Side-chain swaps in a nanobody against the glycine--tRNA ligase beta subunit

The target is the glycine--tRNA ligase beta subunit from Gammaproteobacteria, possibly just one domain of it: MLICAQIETGAEANLHAAIAAASSTITPLLATRSYVDVLKHLADLRAPVDAFFEGVMVMVDDTAKRRNRLSLLAQLRRMFLEVADISLLHNVA

The starting nanobody binder, numbered sequentially along its chain: QVQLVESGGGLVQPGRSLRLSCAASGYDFDPFYMAWYRQAPGKQRELVASIYEFFSPTYADSVKGRFTISRDNGKNTVYLQMNSLKPEDTAVYYCNVENSPYWGQGTQVTVSS

The predicted pose of the binder on its target:
């Protein structure tokens, strides 16, 4: 049932845009310690992530496609780790 | 190459439990997504459970409340705890990491009285 992944599939492009938008929105919220709102925006990423893994194969032989897709996931991981470390481990509210 | 080795399958009676393990290797990144699939005779491979690093797991409706997916702190192993097994769960079970096109040999689970 796998859709053959190509560079710039709809789900891949949508995830890229969603990460960029979330990062832009979250940055000022982190600066004001608005962690509930930050977590809401991160939770909203679930849908584009689900669509990405439904429609995009990541570990493909095409090195450029694989690198780009792994890079998107690395960006997503960094965003979550930064927020999780700040809001859950260091700022007990 | 991604290398996947599934284990823990077997023949069990209905209502019993099994715990599957998947040892994953051959990559230099931290996987964001791991999953278990199964393929029964004459059927297509279907998603059973998936786990993201930062979101709650998902399950096929047919296994909700009975199966639990988990991963270890080292990020190289994914597990599937299968409780209250039914004959309909009989299949070869496969894991996958980061939506790789490479598959292991799978582990056979047979639920029969």
């Amino acid at each position: 049932m796998l859709i053959c992944a190509q560079i710039e599939t709809g789900a891949e492009a949508n995830l890229h845009a969603a990460i960029a938008a979330a990062s832009s929105t979250i940055t000022p919220l982190l600066a004001t310690r608005s962690y509930v709102d930050v977590l809401k925006h991160l939770a909203d990423l679930r849908a584009p992530v689900d669509a990405f893994f439904e429609g995009v194969m990541v570990m493909v032989d095409d090195t450029a496609k694989r690198r780009n897709r792994l890079s998107l996931l690395a960006q997503l991981r960094r965003m979550f780790l930064e927020v999780a470390d700040i809001s859950l481990l260091h700022n007990v509210a | 190459q991604v290398q996947l080795v599934e284990s823990g399958g077997g023949l069990v009676q209905p209502g019993r439990s099994l715990r599957l393990s998947c040892a994953a290797s051959g990559y230099d990144f931290d996987p964001f997504y791991m999953a278990w699939y199964r393929q029964a005779p004459g059927k297509q491979r279907e998603l059973v459970a998936s786990i993201y690093e930062f979101f709650s797991p998902t399950y096929a409706d047919s296994v909700k409340g009975r199966f639990t997916i988990s991963r270890d702190n080292g990020k190289n192993t994914v597990y599937l705890q299968m409780n209250s097994l039914k004959p309909e769960d009989t299949a070869v079970y496969y894991c996958n990491v980061e939506n790789s096109p490479y598959w292991g040999q799978g582990t056979q689970v047979t639920v029969s009285s």

All structures and effects here are computed predictions, and none has been confirmed by experiment.

The first trial combines p.Tyr33Arg in CDR1 with p.Ser56Gly in CDR2. Binder Tyr33 rests against target Phe53, and the backbone of binder Ser56 hydrogen-bonds to target Arg46. Placed in the starting design, the swaps shift predicted binding favorably, and this variant becomes the baseline. Both contacts survive, since arginine can also lie against a ring and a backbone bond needs no side chain, but that leaves the gain unexplained.

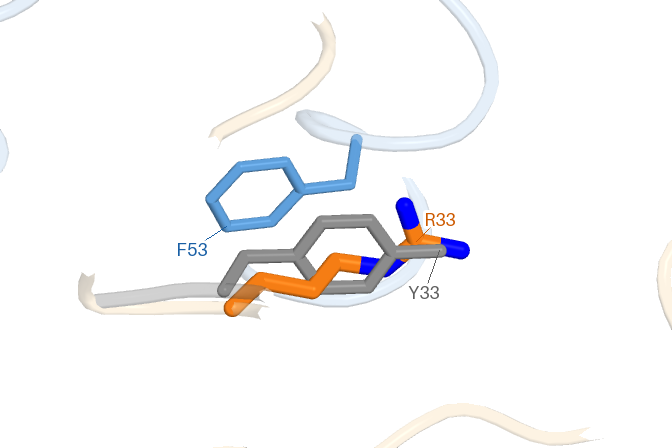
The p.Tyr33Arg swap beside target Phe53, with the old side chain gray, the new one orange and target residues blue. In every panel, a dashed line is a polar contact in that particular model; the text follows the consensus of the predictions, so the two can differ.

Next come p.Gly56Ser and, in CDR3, p.Glu98Phe. Gly56 holds the backbone bond to target Arg46, while Glu98 touches target Val58 and Leu73. Applied to the baseline, the pair strongly disfavors predicted binding. Ser56 keeps the bond, but Phe98 settles on target Met59 and Leu70, and binder Phe29 loses Met59. The two rings may be competing for one patch.

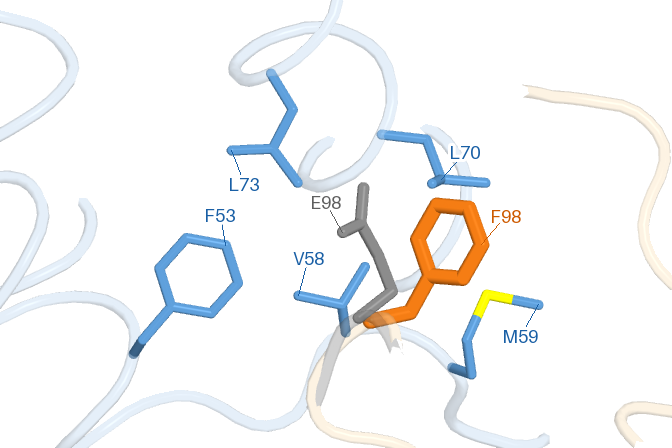
The p.Glu98Phe swap with target Phe53, Val58, Met59, Leu70 and Leu73.

The swaps p.Phe32Tyr and p.Phe55Tyr each add a hydroxyl. In CDR1, Phe32 sits against target Phe53, Leu73 and Leu76; in CDR2, Phe55 contacts target Leu45, Arg46, Val49 and Phe80. Predicted binding is worse than the baseline's. Tyr32 keeps its partners, while Tyr55 gives up Leu45 and Val49 and hydrogen-bonds to the target backbone at Leu42 and Arg46. Burying a hydroxyl among hydrophobic residues could be costly, though neither swap is isolated.

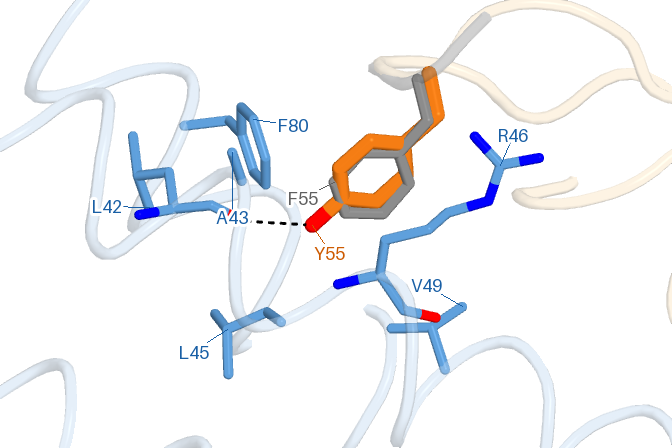
The p.Phe55Tyr swap with target Leu42, Ala43, Leu45, Arg46, Val49 and Phe80.

Staying in CDR2, p.Glu53Tyr and p.Phe54Leu replace a salt bridge partner of target Arg77 and a ring lying on target Arg77, Phe80 and Leu81. The predicted verdict is an impaired binder. Tyr53 touches Arg77 and Leu81 but cannot pair charges, and Leu54 reaches only Phe80. The lost salt bridge and reduced coverage of this helix may both contribute.

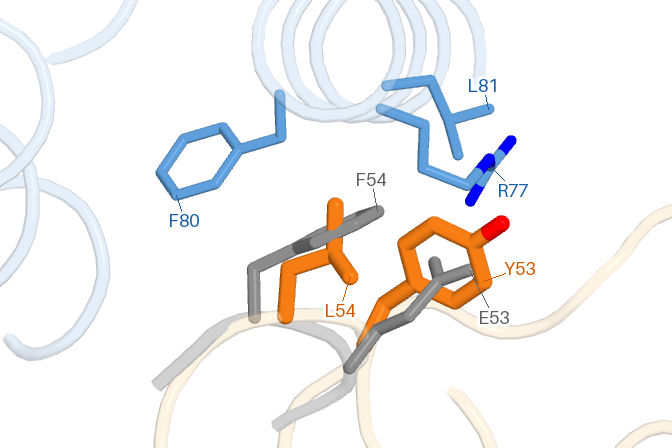
The p.Phe54Leu and p.Glu53Tyr swaps with target Arg77, Phe80 and Leu81.

Now p.Phe32Tyr is paired with p.Glu98Val, changing neighbors that both touch target Leu73. In the prediction, this seems to hurt binding badly. The complex has no reliable arrangement, so there are no new contacts to interpret. Tyr32 appears in another unfavorable pair, a hint that its hydroxyl is unwelcome.

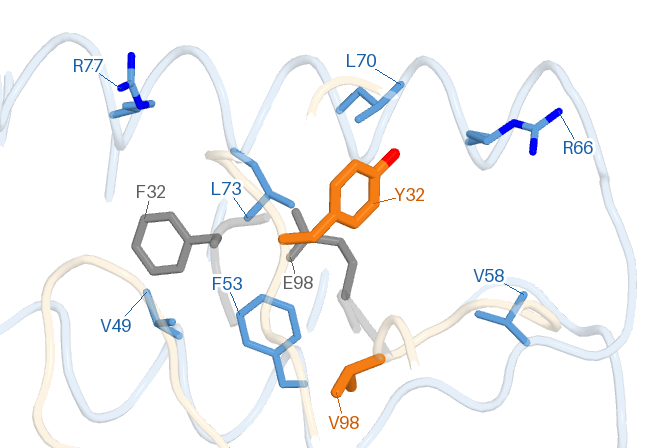
The p.Phe32Tyr and p.Glu98Val swaps with target residues including Phe53, Val58, Leu70 and Leu73.

With p.Phe54Trp and p.Pro57Ala, the ring on target Arg77, Phe80 and Leu81 grows, and a CDR2 proline that only grazes target Arg46 goes. Following these swaps, the binder is expected to bind more weakly. Trp54 keeps Phe80 and Leu81, but both it and binder Glu53 stop packing against Arg77. The larger ring may fit awkwardly, or the loop may miss proline's stiffness.

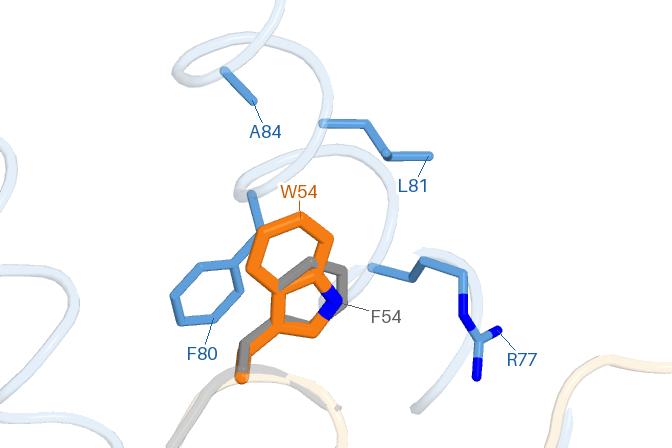
The p.Phe54Trp swap with target Arg77, Phe80, Leu81 and Ala84.

The next trial combines p.Phe54Gln and p.Phe55Tyr, changing the adjacent rings that share target Phe80. Together they leave predicted binding about where it was, and the baseline stays. Gln54 touches only Phe80, while Tyr55 contacts target Ala43, Arg46 and Phe80 and hydrogen-bonds to the Leu42 backbone. A ring at 54 is apparently dispensable in this combination, perhaps because Tyr55 compensates.

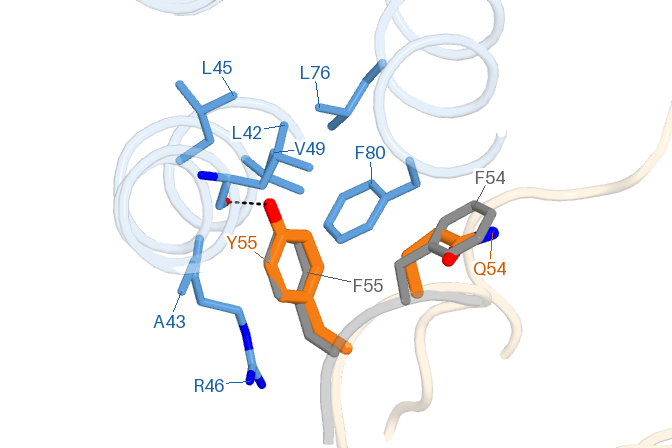
The p.Phe55Tyr and p.Phe54Gln swaps with target residues including Leu42, Ala43, Arg46 and Phe80.

In p.Glu53Trp with p.Gly56Trp, tryptophans replace the glutamate paired with target Arg77 and the glycine bonded to target Arg46. The swaps heavily disfavor computed binding. Trp53 lies on target Arg77, Phe80 and Leu81, and Trp56 on target Leu45, Arg46, Val49 and Phe80. The binder shifts, pulling its Phe29 off target Met59 and Leu70 and its Phe32 off target Phe53. The added bulk probably crowds surfaces that CDR2 already covers.

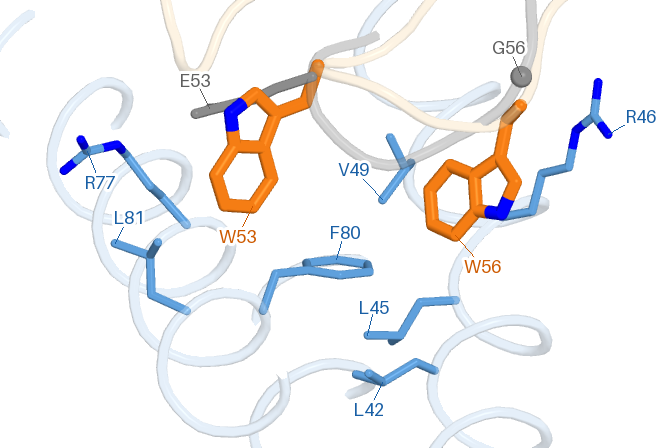
The p.Gly56Trp and p.Glu53Trp swaps with target residues including Arg46, Val49, Arg77 and Phe80.

Here p.Gly56Ser accompanies p.Pro101Glu in CDR3. Gly56 bonds to target Arg46, and Pro101 leans on Met57 and Met59 in a target loop. Predicted binding is better than the baseline's, so both swaps carry forward. Ser56 retains the bond. Glu101 touches target Val60, and both it and binder Asn99 form backbone hydrogen bonds with the Met59 backbone. Binder Phe32 also gains target Arg77. Removing proline frees a backbone NH, which plausibly helps the loops pair despite the like charge of nearby target Asp61.

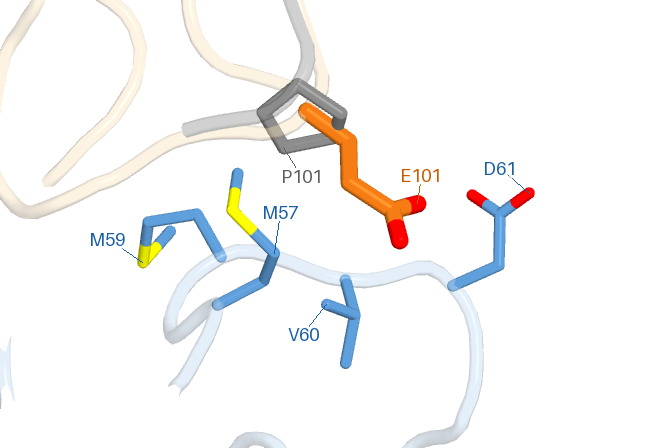
The p.Pro101Glu swap with target Met57, Met59, Val60 and Asp61.

The pair p.Phe29Tyr and p.Phe54Leu alters the CDR1 ring on target Met59 and Leu70 and the CDR2 ring on target Arg77, Phe80 and Leu81. The computed verdict is a severely impaired binder. Tyr29 keeps its partners, but Leu54 holds only Phe80. Binder Asp30 trades a salt bridge with Arg77 for a backbone hydrogen bond, and binder Phe32 loses that arginine. A looser hold on Arg77 may explain the drop.

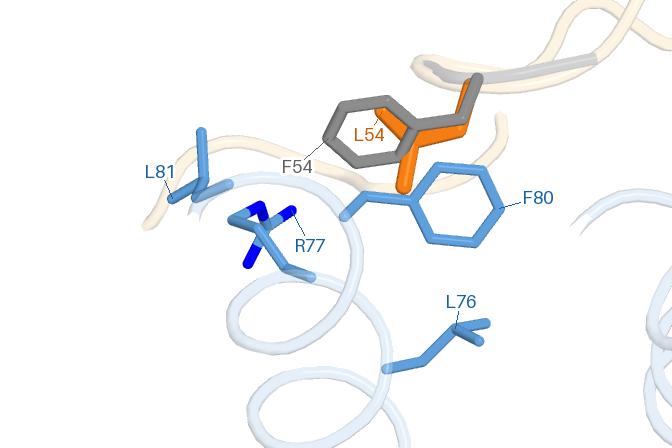
The p.Phe54Leu swap with target Leu76, Arg77, Phe80 and Leu81.

In CDR3, p.Val97Phe and p.Glu98Ile replace a valine that brushes target Met59 and the glutamate on target Val58 and Leu73. This seems to hurt modelled binding. Phe97 finds no lasting partner, and Ile98 touches Val58 and Met59. Binder Val2 loses Met59 and binder Asn99 loses its packing on Val58, suggesting that the swaps disturb how CDR3 meets the target loop.

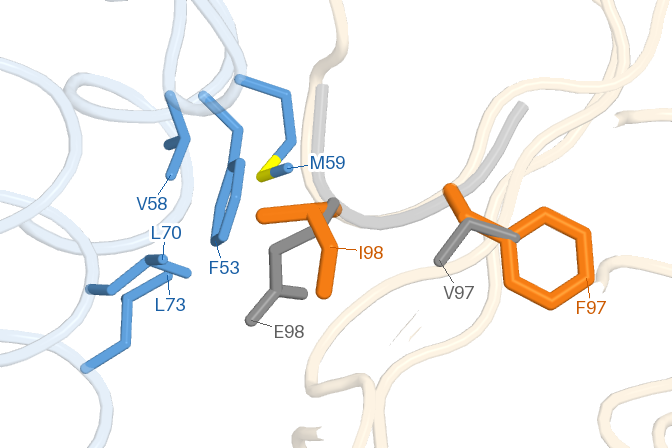
The p.Glu98Ile and p.Val97Phe swaps with target Phe53, Val58, Met59, Leu70 and Leu73.

The swaps p.Phe54Lys and p.Phe55Asn put polar side chains in place of both rings around target Phe80. Afterward, the binder is predicted to bind much more weakly. Neither new residue keeps a steady contact, and binder Ser56 loses its backbone bond to target Arg46. CDR2 has probably lost its hydrophobic anchor, and lysine may also be repelled by target Arg77.

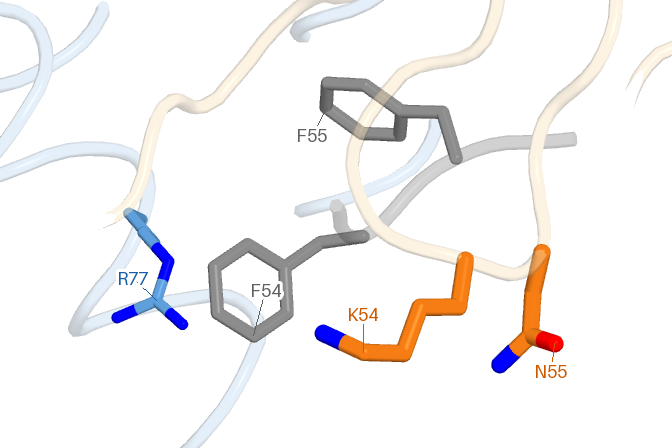
The p.Phe55Asn and p.Phe54Lys swaps near target Arg77, with the old binder laid onto the new pose.

Next are p.Phe29Met and p.Phe55Val. Phe29 covers target Met59 and Leu70, and Phe55 spans target Leu45, Arg46, Val49 and Phe80. Placed in the baseline, they shift predicted binding sharply for the worse. Met29 retains only Leu70, Val55 only Arg46 and Phe80, and binder Asp30 loses its salt bridge to target Arg77. Valine looks too short for this site, although the CDR1 swap may share the blame.

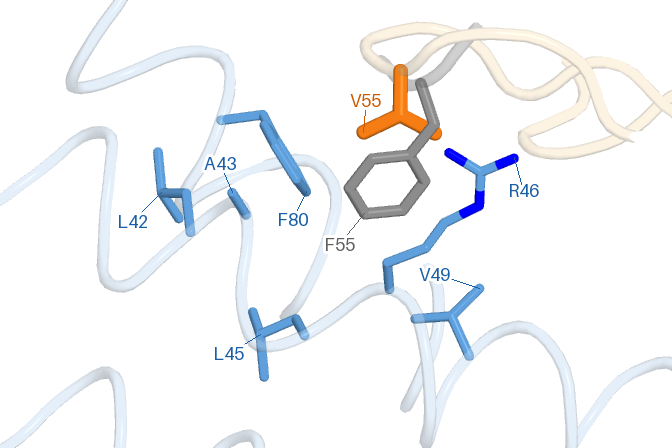
The p.Phe55Val swap with target residues including Leu45, Arg46, Val49 and Phe80.

Another trial joins p.Phe55Tyr to p.Glu98Val, changing the ring between target Leu45 and Phe80 and the glutamate on target Val58 and Leu73. The combination strongly disfavors modelled binding. Tyr55 loses Leu45 but hydrogen-bonds to the target backbone at Leu42 and Arg46, while Val98 leaves its old partners for target Phe53. Since Tyr55 is tolerated alongside Gln54 and both Val98 variants fare badly, valine is the likelier problem.

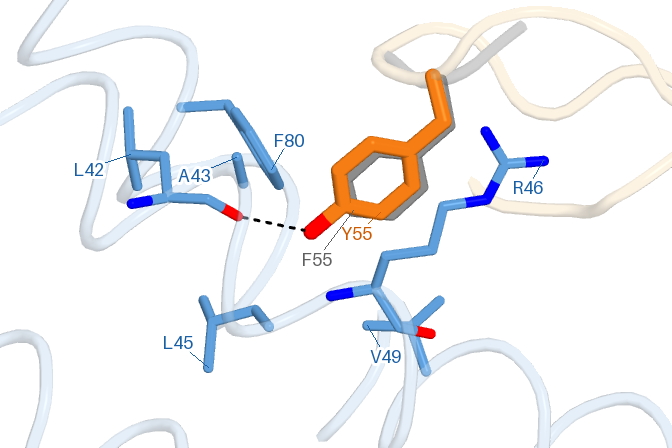
The p.Phe55Tyr swap with target residues including Leu42, Arg46, Val49 and Phe80.

At the same positions, p.Phe55Leu and p.Glu98Tyr shrink the ring that reaches target Leu45 and enlarge the residue on target Val58 and Leu73. Predicted binding is far worse than the baseline's. Leu55 falls short of Leu45. Tyr98 spreads over target Val58, Met59, Leu70 and Leu73, but binder Asn99 loses its backbone bond to Met59. The extra packing may come at the expense of the loop pairing.

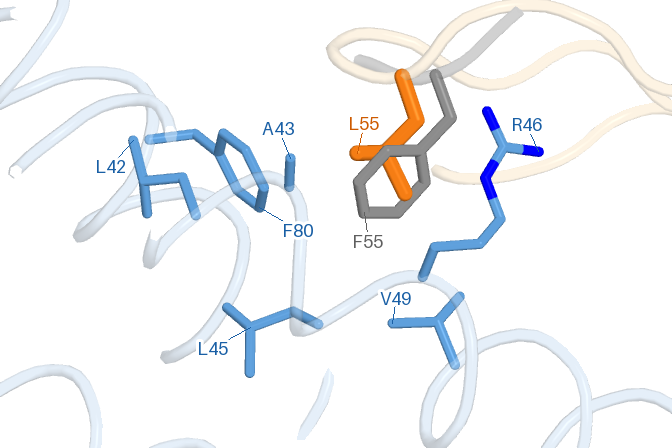
The p.Phe55Leu swap with target residues including Leu45, Arg46, Val49 and Phe80.

With p.Phe32Leu and p.Phe55Ile, two rings become aliphatic. In this baseline Phe32 touches target Phe53, Leu76 and Arg77, and Phe55 touches target Leu45, Arg46, Val49 and Phe80. The modelled verdict is an impaired binder. Leu32 loses Arg77, and Ile55 loses Leu45 and Val49. Hydrophobicity alone seems insufficient without the reach of a ring.

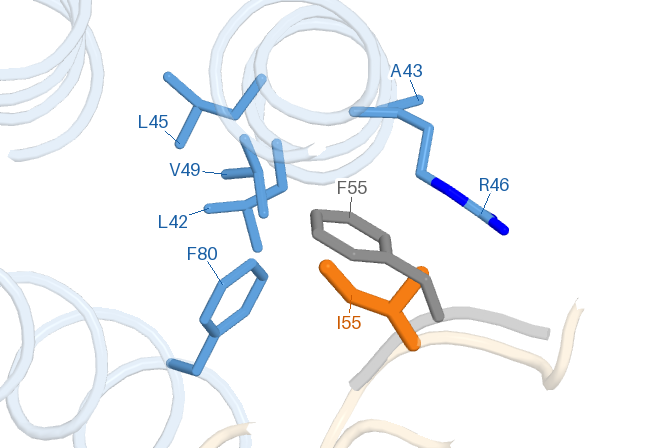
The p.Phe55Ile swap with target residues including Leu45, Arg46, Val49 and Phe80.

The swaps p.Thr58Tyr and p.Glu101Leu change a CDR2 residue that skims target Arg46 and the glutamate beside target Val60 and Asp61. They seem to matter little for predicted binding, and the baseline stays. Tyr58 remains peripheral. Leu101 touches target Met57 and Val60 and keeps the backbone bond to Met59. This supports the idea that position 101 contributes through its backbone more than its charge.

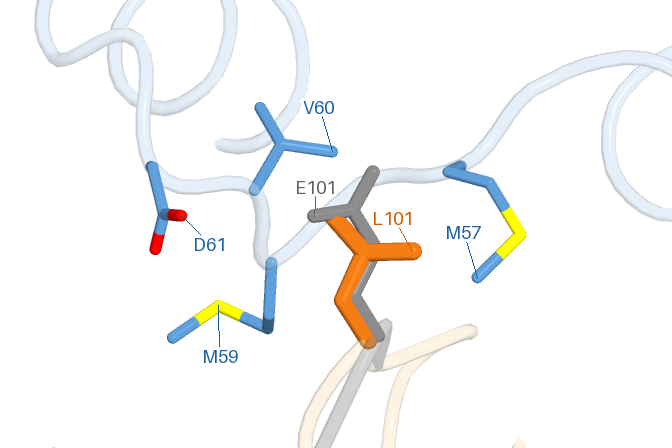
The p.Glu101Leu swap with target Met57, Met59, Val60 and Asp61.

Next, p.Arg33Tyr restores the original residue against target Phe53, while p.Phe55Met replaces the ring on target Leu45, Arg46, Val49 and Phe80. Following these swaps, expected binding is weaker. Both new residues keep the same partners, though binder Phe32 loses target Arg77. The contacts explain little here; flexible methionine may pack less firmly, or Arg33 may be missed.

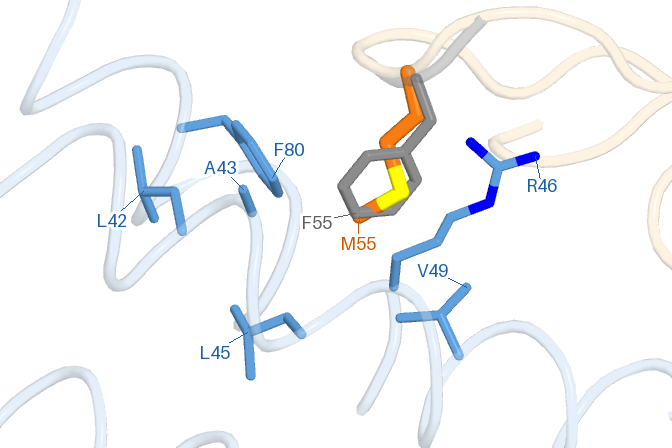
The p.Phe55Met swap with target residues including Leu45, Arg46, Val49 and Phe80.

The pair p.Pro31Ile and p.Glu98Phe changes a CDR1 proline with no stable target contact and the glutamate on target Val58 and Leu73. Placed in the baseline, they shift predicted binding favorably and are kept. The binder repositions, with Ile31 on target Leu73 and Arg77 and Phe98 on target Phe53 and Glu54. Binder Phe32 moves onto target Val58, Met59 and Leu70 as binder Phe29 leaves that patch. Phe98 fares badly in the earlier trial, where it lands on Met59 and Leu70, so its value appears to depend on the surrounding residues and pose.

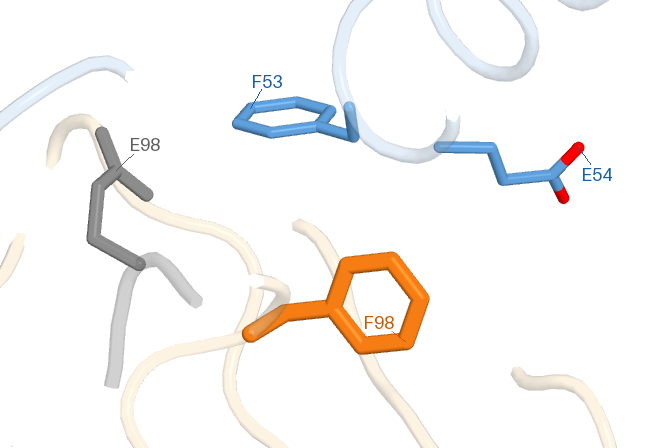
The p.Glu98Phe swap with target Phe53 and Glu54, with the old binder laid onto the new pose.

That variant is the best overall, with a confidently modelled interface and far better predicted binding than the start. It carries p.Pro31Ile, p.Tyr33Arg, p.Glu98Phe and p.Pro101Glu, with position 56 back at serine.

Its sequence is: QVQLVESGGGLVQPGRSLRLSCAASGYDFDIFRMAWYRQAPGKQRELVASIYEFFSPTYADSVKGRFTISRDNGKNTVYLQMNSLKPEDTAVYYCNVFNSEYWGQGTQVTVSS

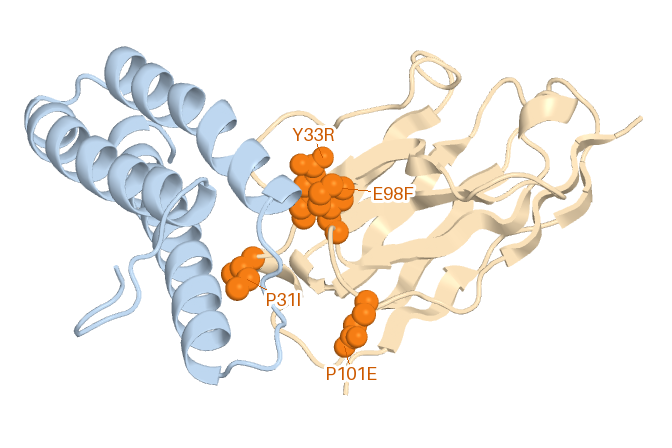
The whole final complex, with the target pale blue, the binder pale orange and side chains that differ from the start as orange spheres.

For this target, the predictions favor hydrophobic cover across its helices, with matching charges alongside. Binder position 55 does best with a ring, Phe55 spanning target Leu45, Arg46, Val49 and Phe80. Binder Phe54 covers target Arg77, Phe80 and Leu81, though glutamine is tolerated there together with Tyr55. In the final pose, binder Ile31 and Phe32 cover the patch from target Val58 and Met59 to Leu70 and Leu73, while binder Tyr52 and Phe98 meet target Phe53.

The favored polar contacts are salt bridges from binder Asp30 and Glu53 to target Arg77 and from binder Arg33 to target Glu54. Hydrogen bonds run from binder Ser56 to target Arg46 and from binder Asn99 to the target backbone at Phe53 and Val56. Position 101 accepts glutamate or leucine, and its backbone pairing appears to help before the pose changes.

The predictions argue against nonaromatic residues at binder position 55, making both 54 and 55 lysine or amide residues as in the Lys54 and Asn55 pair, tryptophans at both 53 and 56, tyrosine at 32 and valine at 98. Because every trial changes a pair, these preferences are inferences, and a ring at 98 is favored only alongside Ile31 in the shifted pose.